The target is nitroreductase NfnB from Pseudomonadota.

Target sequence: MKVSEALDTRITCRAYTDQPVEAEKINRILQSAARSPSGGNLQPWHVWAIGGEKLAEFRSIVQSKIVDNPFGDGATEYDIYPKELSEPYKARRAKCGEDMYASINVAREDKAERQKHFNRNFDLFGAPAAMFFAIDRQMGLGQWSDLGMYIQSIMLMAREEGLHTAPQEAWALWYKTIGEFLAIPDNLMFFCGMGIGYMDENAPINTLRTDRADFNEYAHIEGF

Starting binder sequence: GREELLEAALRFYIQIAHFYSGFIGYDQDEIAELYYDYLSERYGFDPETINEIMARVREWEARQ

Predicted complex (target, then binder):
């Protein structure tokens, strides 16, 4: 698959088939993604990939806890969103949410149905495998950017392997549960989770294609 | 201390508000009611402490 095709076909996949992800594909993806650049070659990324019975155990823990803990572990270790979110970002987030629910015909007024769909985040949208990412607490903004490049490289490699992904910062609400389950060392801060699997091509929610801003809004070119 | 508690509670509210407003479509009053009940029922904070937290929440909401 060309890099451009991987970029053009990569979506946040919110419905998966039951087909298990082959361990060899996970290994290839994680190893190839480690070619991602990092400042000073620090390679600040840490990843846990789980499937099968290990993932089923994780789901059982989360699904039992979420009944009485709607806000997860009751804190986050970093701000998922800034305190003050300005335009155009506020409007973009609102549109993203509305476009997602429009793809499945759920009205804004149907809060109960929207809550049910939001809760699917904490079931990894039914993905048969998952990845969890952490970074050493000593790292700064540059290393956080390097971690993001690693995660994007995984998503592109997943497309080459015929897989789809759904990265989810919402898992930061569950940082204590995840840290205990995976035995993440205390010097590492949990960042986010990502479901991975074979896309259910028949699910309407997978028809969503999020908008992009006009080119001139984010790109400025001179000297060509 | 107490200031650290109030600041932590406000910071967490802001994250919940982004999720419930941005993806579920709750308005500010609905989110504030959910959070009040959460603080009371899950953590057993006294009403004075909850009212101080909610005062900071309302100040933040007024700037939005």
């Amino acid at each position: 698959m060309k890099v451009s095709e991987a970029l053009d076909t990569r979506i946040t996949c919110r419905a998966y088939t039951d087909q298990p992800v082959e361990a060899e594909k996970i290994n290839r993806i994680l190893q190839s993604a480690a070619r991602s650049p990092s400042g000073g070659n620090l390679q600040p990324w840490h990843v846990w990939a789980i499937g099968g019975e290990k993932l089923a155990e994780f789901r059982s823990i989360v699904q039992s806890k979420i009944v009485d803990n709607p806000f997860g572990d009751g804190a986050t270790e970093y701000d998922i969103y800034p305190k003050e979110l300005s335009e155009p970002y506020k409007a973009r987030r609102a549109k993203c949410g509305e476009d997602m629910y429009a793809s499945i015909n759920v009205a804004r007024e149907d809060k109960a149905e929207r809550q049910k769909h939001f809760n699917r985040n904490f079931d990894l949208f039914g993905a048969p495998a998952a990845m969890f990412f952490a970074i050493d607490r000593q790292m700064g903004l540059g290393q956080w950017s390097d971690l993001g490049m690693y995660i994007q490289s995984i998503m592109l490699m997943a497309r080459e392997e015929g897989l789809h992904t759904a990265p989810q910062e919402a898992w930061a609400l569950w940082y204590k549960t995840i840290g205990e389950f995976l035995a993440i060392p205390d010097n590492l801060m949990f960042f986010c989770g990502m479901g991975i699997g074979y896309m259910d091509e028949n699910a309407p929610i997978n028809t969503l294609r999020t908008d992009r801003a006009d080119f001139n809004e984010y790109a400025h070119i001179e000297g060509f | 201390g107490r200031e650290e508690l109030l600041e932590a509670a406000l910071r967490f509210y802001i994250q919940i508000a982004h999720f419930y407003s941005g993806f579920i479509g709750y308005d500010q009053d609905e989110i504030a009611e959910l959070y009040y009940d959460y603080l009371s029922e899950r953590y057993g904070f006294d009403p004075e402490t909850i009212n101080e937290i909610m005062a900071r929440v309302r100040e933040w909401e007024a700037r939005q």

Nothing here is measured in a lab: every structure and every effect on binding is a computed prediction.

## Variant 1

True or false: compared with the starting design, G22A changes predicted binding very little.

Result: False; predicted binding improves. G22, in the binder's first helix, only grazes target R93 and G97, whereas alanine rests against R93. The added methyl probably fills a small gap and may steady the helix. This becomes the working design.

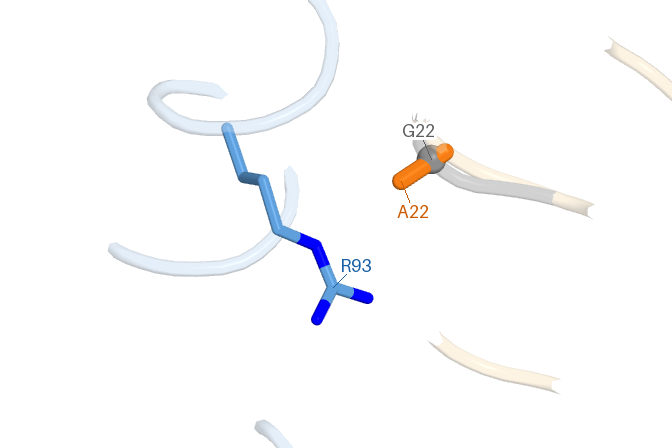
G22A beside target R93, with the old residue gray, the new one orange and the target's residues blue. Here and below, any dashes link polar atoms that lie close in one sampled model; only those that persist from model to model count as bonds in the text.

## Variant 2

Would E7D be a gain or a loss for predicted binding?

Result: Neither. Both acids lack lasting target contact at this first-helix position, so shortening the side chain appears to cost nothing. The swap is not kept.

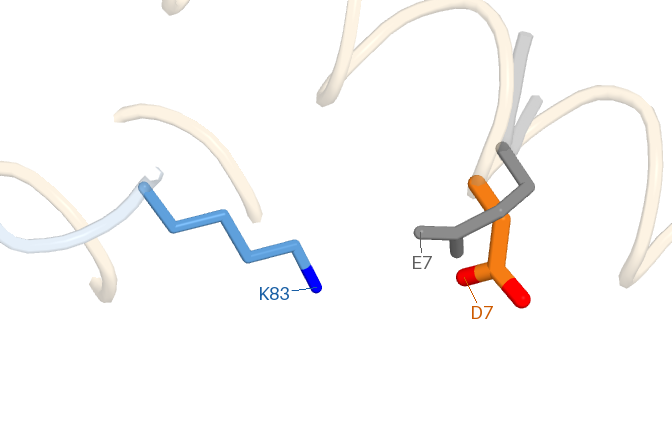
E7D with target K83.

## Variant 3

Suppose F23P is introduced. What happens to predicted binding?

Result: It decreases. F23, late in the first helix, lies against target R93, G97 and F118 and makes a backbone hydrogen bond to Y101. Proline merely brushes target Y101 and R114, and binder A22 loses R93. Proline lacks both the aromatic surface and an amide hydrogen, and probably distorts the helix. The working design stands.

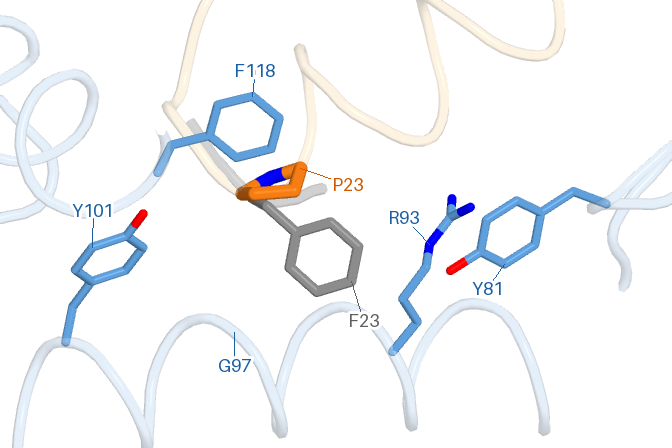
F23P with target R93, G97, Y101 and F118.

## Variant 4

Could R11W+I24F+Y26E+Y43N boost predicted affinity?

Result: No, it likely reduces binding. In the first helix, W11 trades a salt bridge with target D79 for packing against D79 and K83, while F24 gives up isoleucine's fit against target R114, Q115 and F118. Loop residue 26 leaves target K111 for a salt bridge with R93, and second-helix residue 43 loses its hydrogen bond to the target's D73 backbone. The new salt bridge apparently cannot cover these losses, though no single swap can be blamed. None is kept.

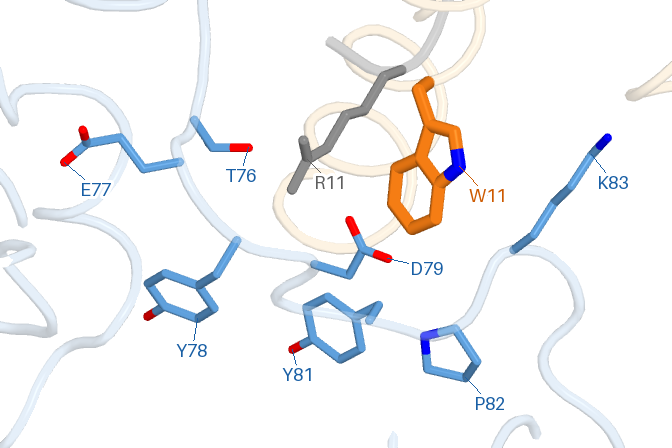
R11W with target Y78, D79 and K83.

## Variant 5

Sort R11E+F12L+A22L+I24F into one of three predicted bins: stronger binder, weaker binder or no change.

Result: Weaker binder, by a wide margin. All four sit in the first helix. E11 removes the positive partner of target D79. F12 covers target F71, G74, A75, T76 and L173, but leucine reaches only G74. L22 and F24 keep their predecessors' partners, yet binder F23 between them loses R93 and G97, perhaps through crowding. The set is dropped.

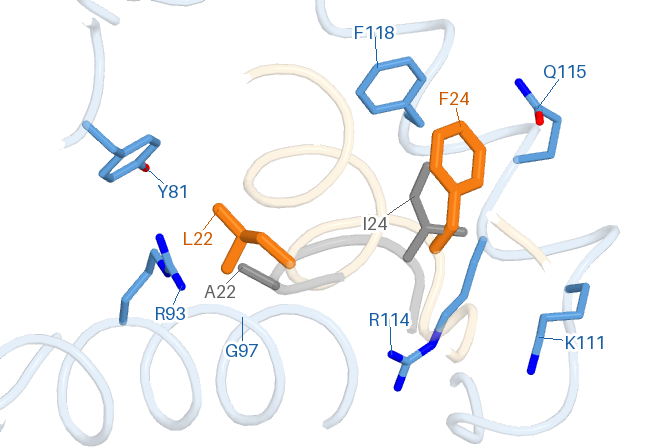
I24F and A22L with target R93, R114, Q115 and F118.

## Variant 6

Is F12M+Y20L+Y26E+L34F expected to hold the target more firmly than the working design does?

Result: No, far less firmly. The variant has no reliable modelled placement, so its contacts cannot be read. It removes the first-helix rings of F12 and Y20 from target F71 and the loop ring of Y26 from K111, and enlarges second-helix L34 at the edge of F71. Losing so much aromatic surface is a plausible cause. The working design stays.

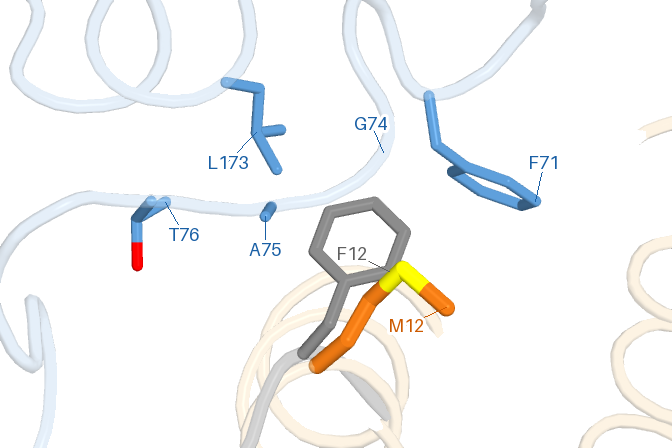
F12M with target F71, G74, A75, T76 and L173.

## Variant 7

True or false: F12I+I24F leaves predicted binding almost unchanged.

Result: False; predicted binding deteriorates sharply. I12 keeps target G74 and A75 but loses F71, T76 and L173, suggesting that a branched chain fits this loop less well than a flat ring. F24 retains target R114, Q115 and F118, but it appears in all three variants with weaker predicted binding that alter position 24, so it may share the blame. Neither swap is kept.

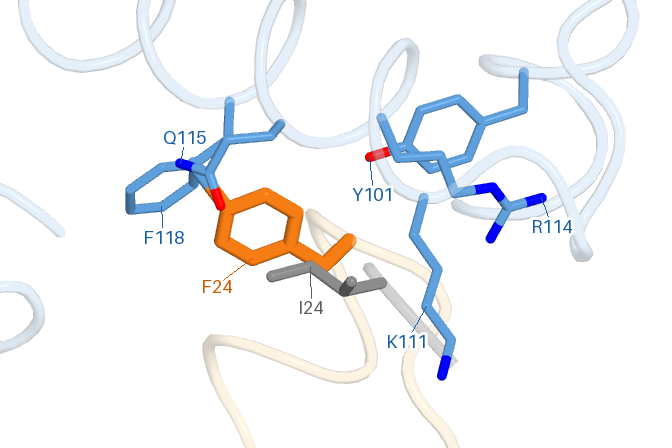
I24F with target R114, Q115 and F118.

## Variant 8

Is F19A+F23I a predicted gain or loss?

Result: A large loss. F19, in the first helix, nestles among target I80, Y81, F118, A170 and L173; alanine hardly reaches Y81. I23 keeps F118 and the backbone bond to Y101 but loses R93 and G97. Removing both rings probably leaves this largely hydrophobic surface underfilled. The pair is discarded.

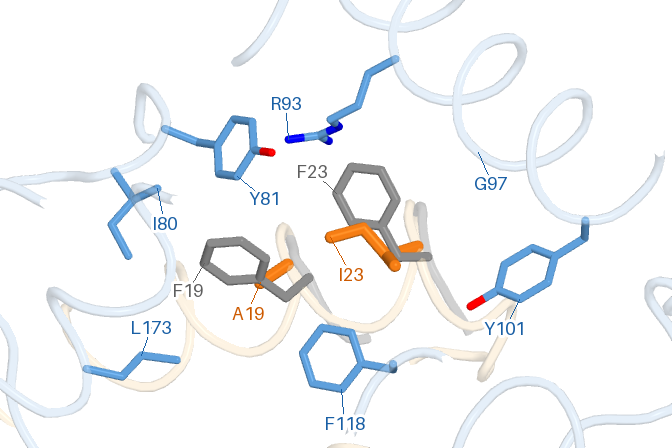
F23I and F19A with target I80, Y81, R93, Y101 and F118.

## Variant 9

With Q15Y introduced, what is expected to happen to binding?

Result: It falls steeply. Q15, midway along the first helix, hydrogen bonds to the backbone of target I80 and Y81. Tyrosine lies against T76 and I80 but makes neither bond, and binder F19 loses Y81. This stretch of backbone seems to need glutamine's slim amide, which can both donate and accept hydrogen bonds. Q15 stays.

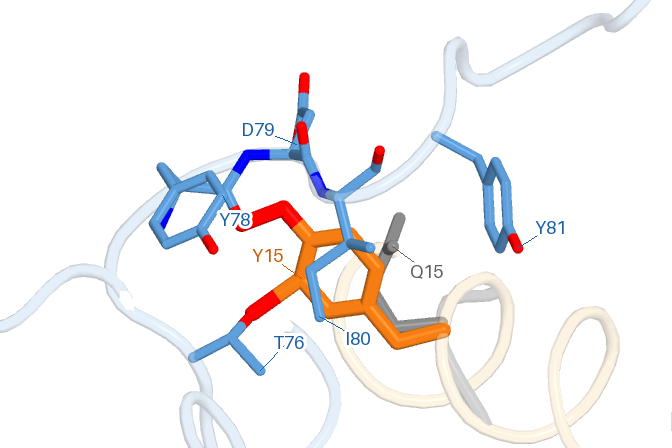
Q15Y with target T76, D79, I80 and Y81.

## Variant 10

Might E7Q+L34Y raise predicted affinity?

Result: No, binding likely stays level. Position 7 still has no steady partner. In the second helix, Y34 settles onto target F71, which leucine only skims, but binder Y38 loses target P70. These changes may cancel, and the working design is unchanged.

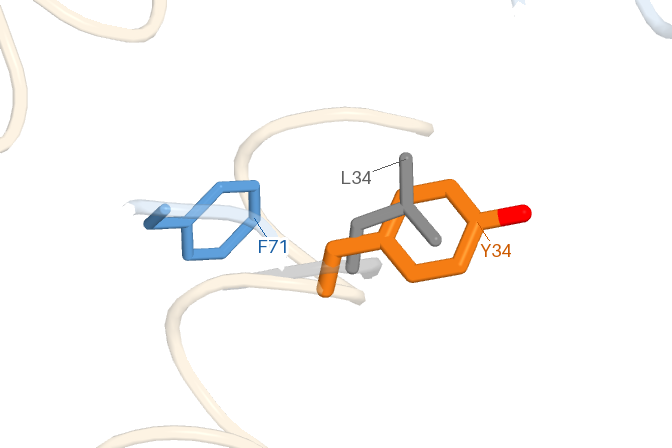
L34Y with target F71.

## Variant 11

Where does F12H+Q28L belong in the predictions: stronger binder, weaker binder or no change?

Result: Stronger binder. H12 gives up target T76 and L173 but keeps a ring against F71, G74 and A75 and adds a hydrogen bond to the F71 backbone. A polar ring plausibly suits this loop's exposed backbone. Position 28, in the second helix, has no steady target contact either way, though an indirect contribution remains possible. Both swaps enter the working design.

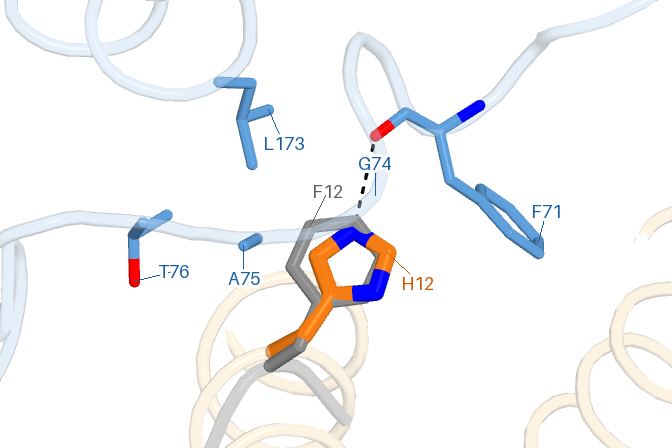
F12H with target F71, G74, A75, T76 and L173.

## Variant 12

Does Q15M+Y20N leave the target more firmly bound in the model?

Result: No, much less firmly. Methionine cannot replace the hydrogen bonds from Q15 to the backbone of target I80 and Y81, and only grazes T76. N20 touches target F118 but loses tyrosine's packing against F71 and Q115 and its hydrogen bond to Q115. Either swap could hurt, although the lost backbone bonds echo Q15Y. Neither is retained.

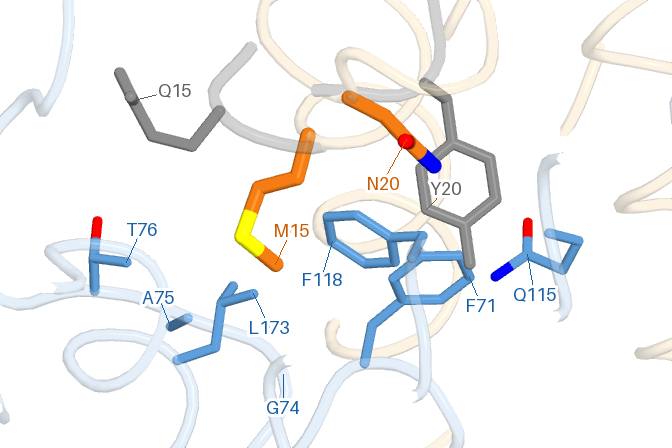
Q15M and Y20N with target F71, T76, Q115 and F118.

## Variant 13

True or false: I14V+I53V makes little difference to predicted binding.

Result: False; predicted binding drops greatly, and the model cannot place the binder with confidence. I14, in the first helix, leans on target K83, while I53, in the third, has no steady target contact. Each swap removes just one carbon, and the contacts do not explain so large an effect. Both isoleucines stay.

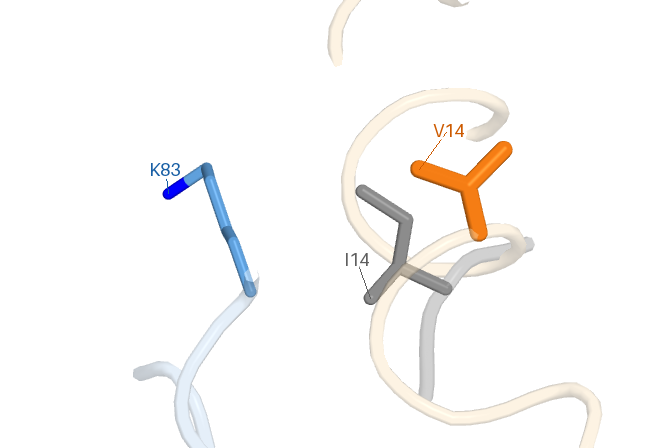
I14V with target K83, the variant overlaid on the working design's pose.

## Variant 14

Would F19Y+D27S+S40R+Y43L count as a predicted gain or loss?

Result: A gain. Y19 keeps all of phenylalanine's partners and adds a hydrogen bond to the backbone of target A170. Loop residue S27 and second-helix residues R40 and L43 make no steady target contact, while binder Y38 gains a hydrogen bond to the target's G74 backbone. The new hydroxyl at 19 is a plausible contributor, but it is not tested alone. All four join the working design.

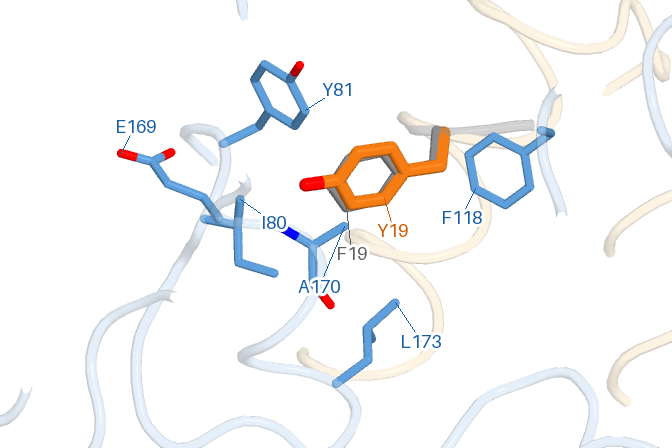
F19Y with target I80, Y81, F118, A170 and L173.

## Variant 15

If H18M+R63K is introduced, how does predicted binding respond?

Result: It decreases. First-helix H18 hydrogen bonds to target R93 and the P82 backbone. Methionine still lies against Y81 and R93, with a backbone bond to R93, but loses the P82 bond. In the third helix, K63 fails to keep arginine's salt bridge with target E84, and binder Q64 also loses its hydrogen bond there. These lost polar links probably explain the decline, and neither swap is kept.

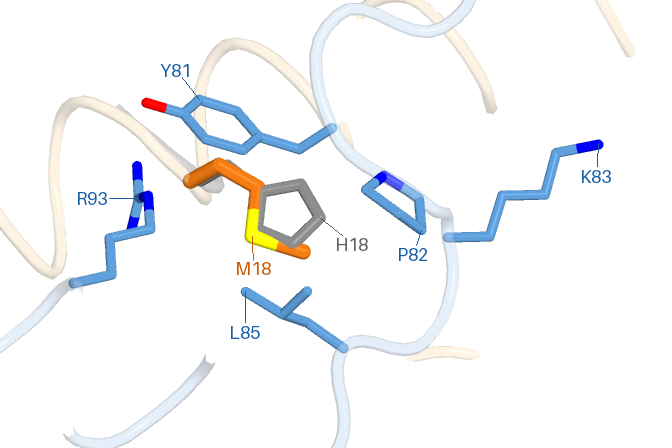
H18M with target Y81, P82 and R93.

## What the target wants

The best design is variant 14, carrying F12H+F19Y+G22A+D27S+Q28L+S40R+Y43L. It is predicted to bind far better than the starting design, with a confidently modelled interface.

Final binder sequence: GREELLEAALRHYIQIAHYYSAFIGYSLDEIAELYYDYLRERLGFDPETINEIMARVREWEARQ

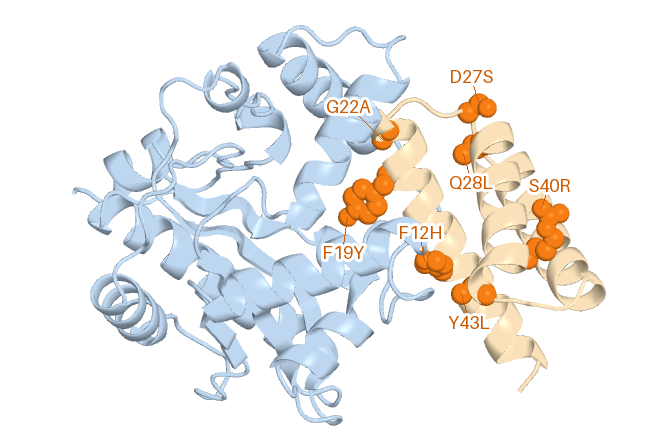
The final complex, with the target pale blue, the binder pale orange and side chains that differ from the start as orange spheres.

The predictions favor an interface carried by the binder's first helix, pairing close packing with hydrogen bonds to the target's backbone. They favor a ring at 12 against target F71 and G74, glutamine at 15 for I80 and Y81, histidine at 18 for P82 and R93, and an aromatic at 19 among I80, F118 and L173. The best design uses polar rings, H12 and Y19, though each arrives with other swaps. Further along, the favored residues are Y20 against target F71, alanine over glycine at 22, F23 against R93, and I24 against F118. At the edges, binder R11 and R63 pair with target D79 and E84.

The predictions argue against proline at 23 and tyrosine at 15. With less certainty, because the swaps come in groups, they also disfavor non-aromatic chains at 12, 19, 20 and 23, methionine at 15 or 18, phenylalanine at 24, loss of the edge salt bridges, and trimming I14 and I53 together.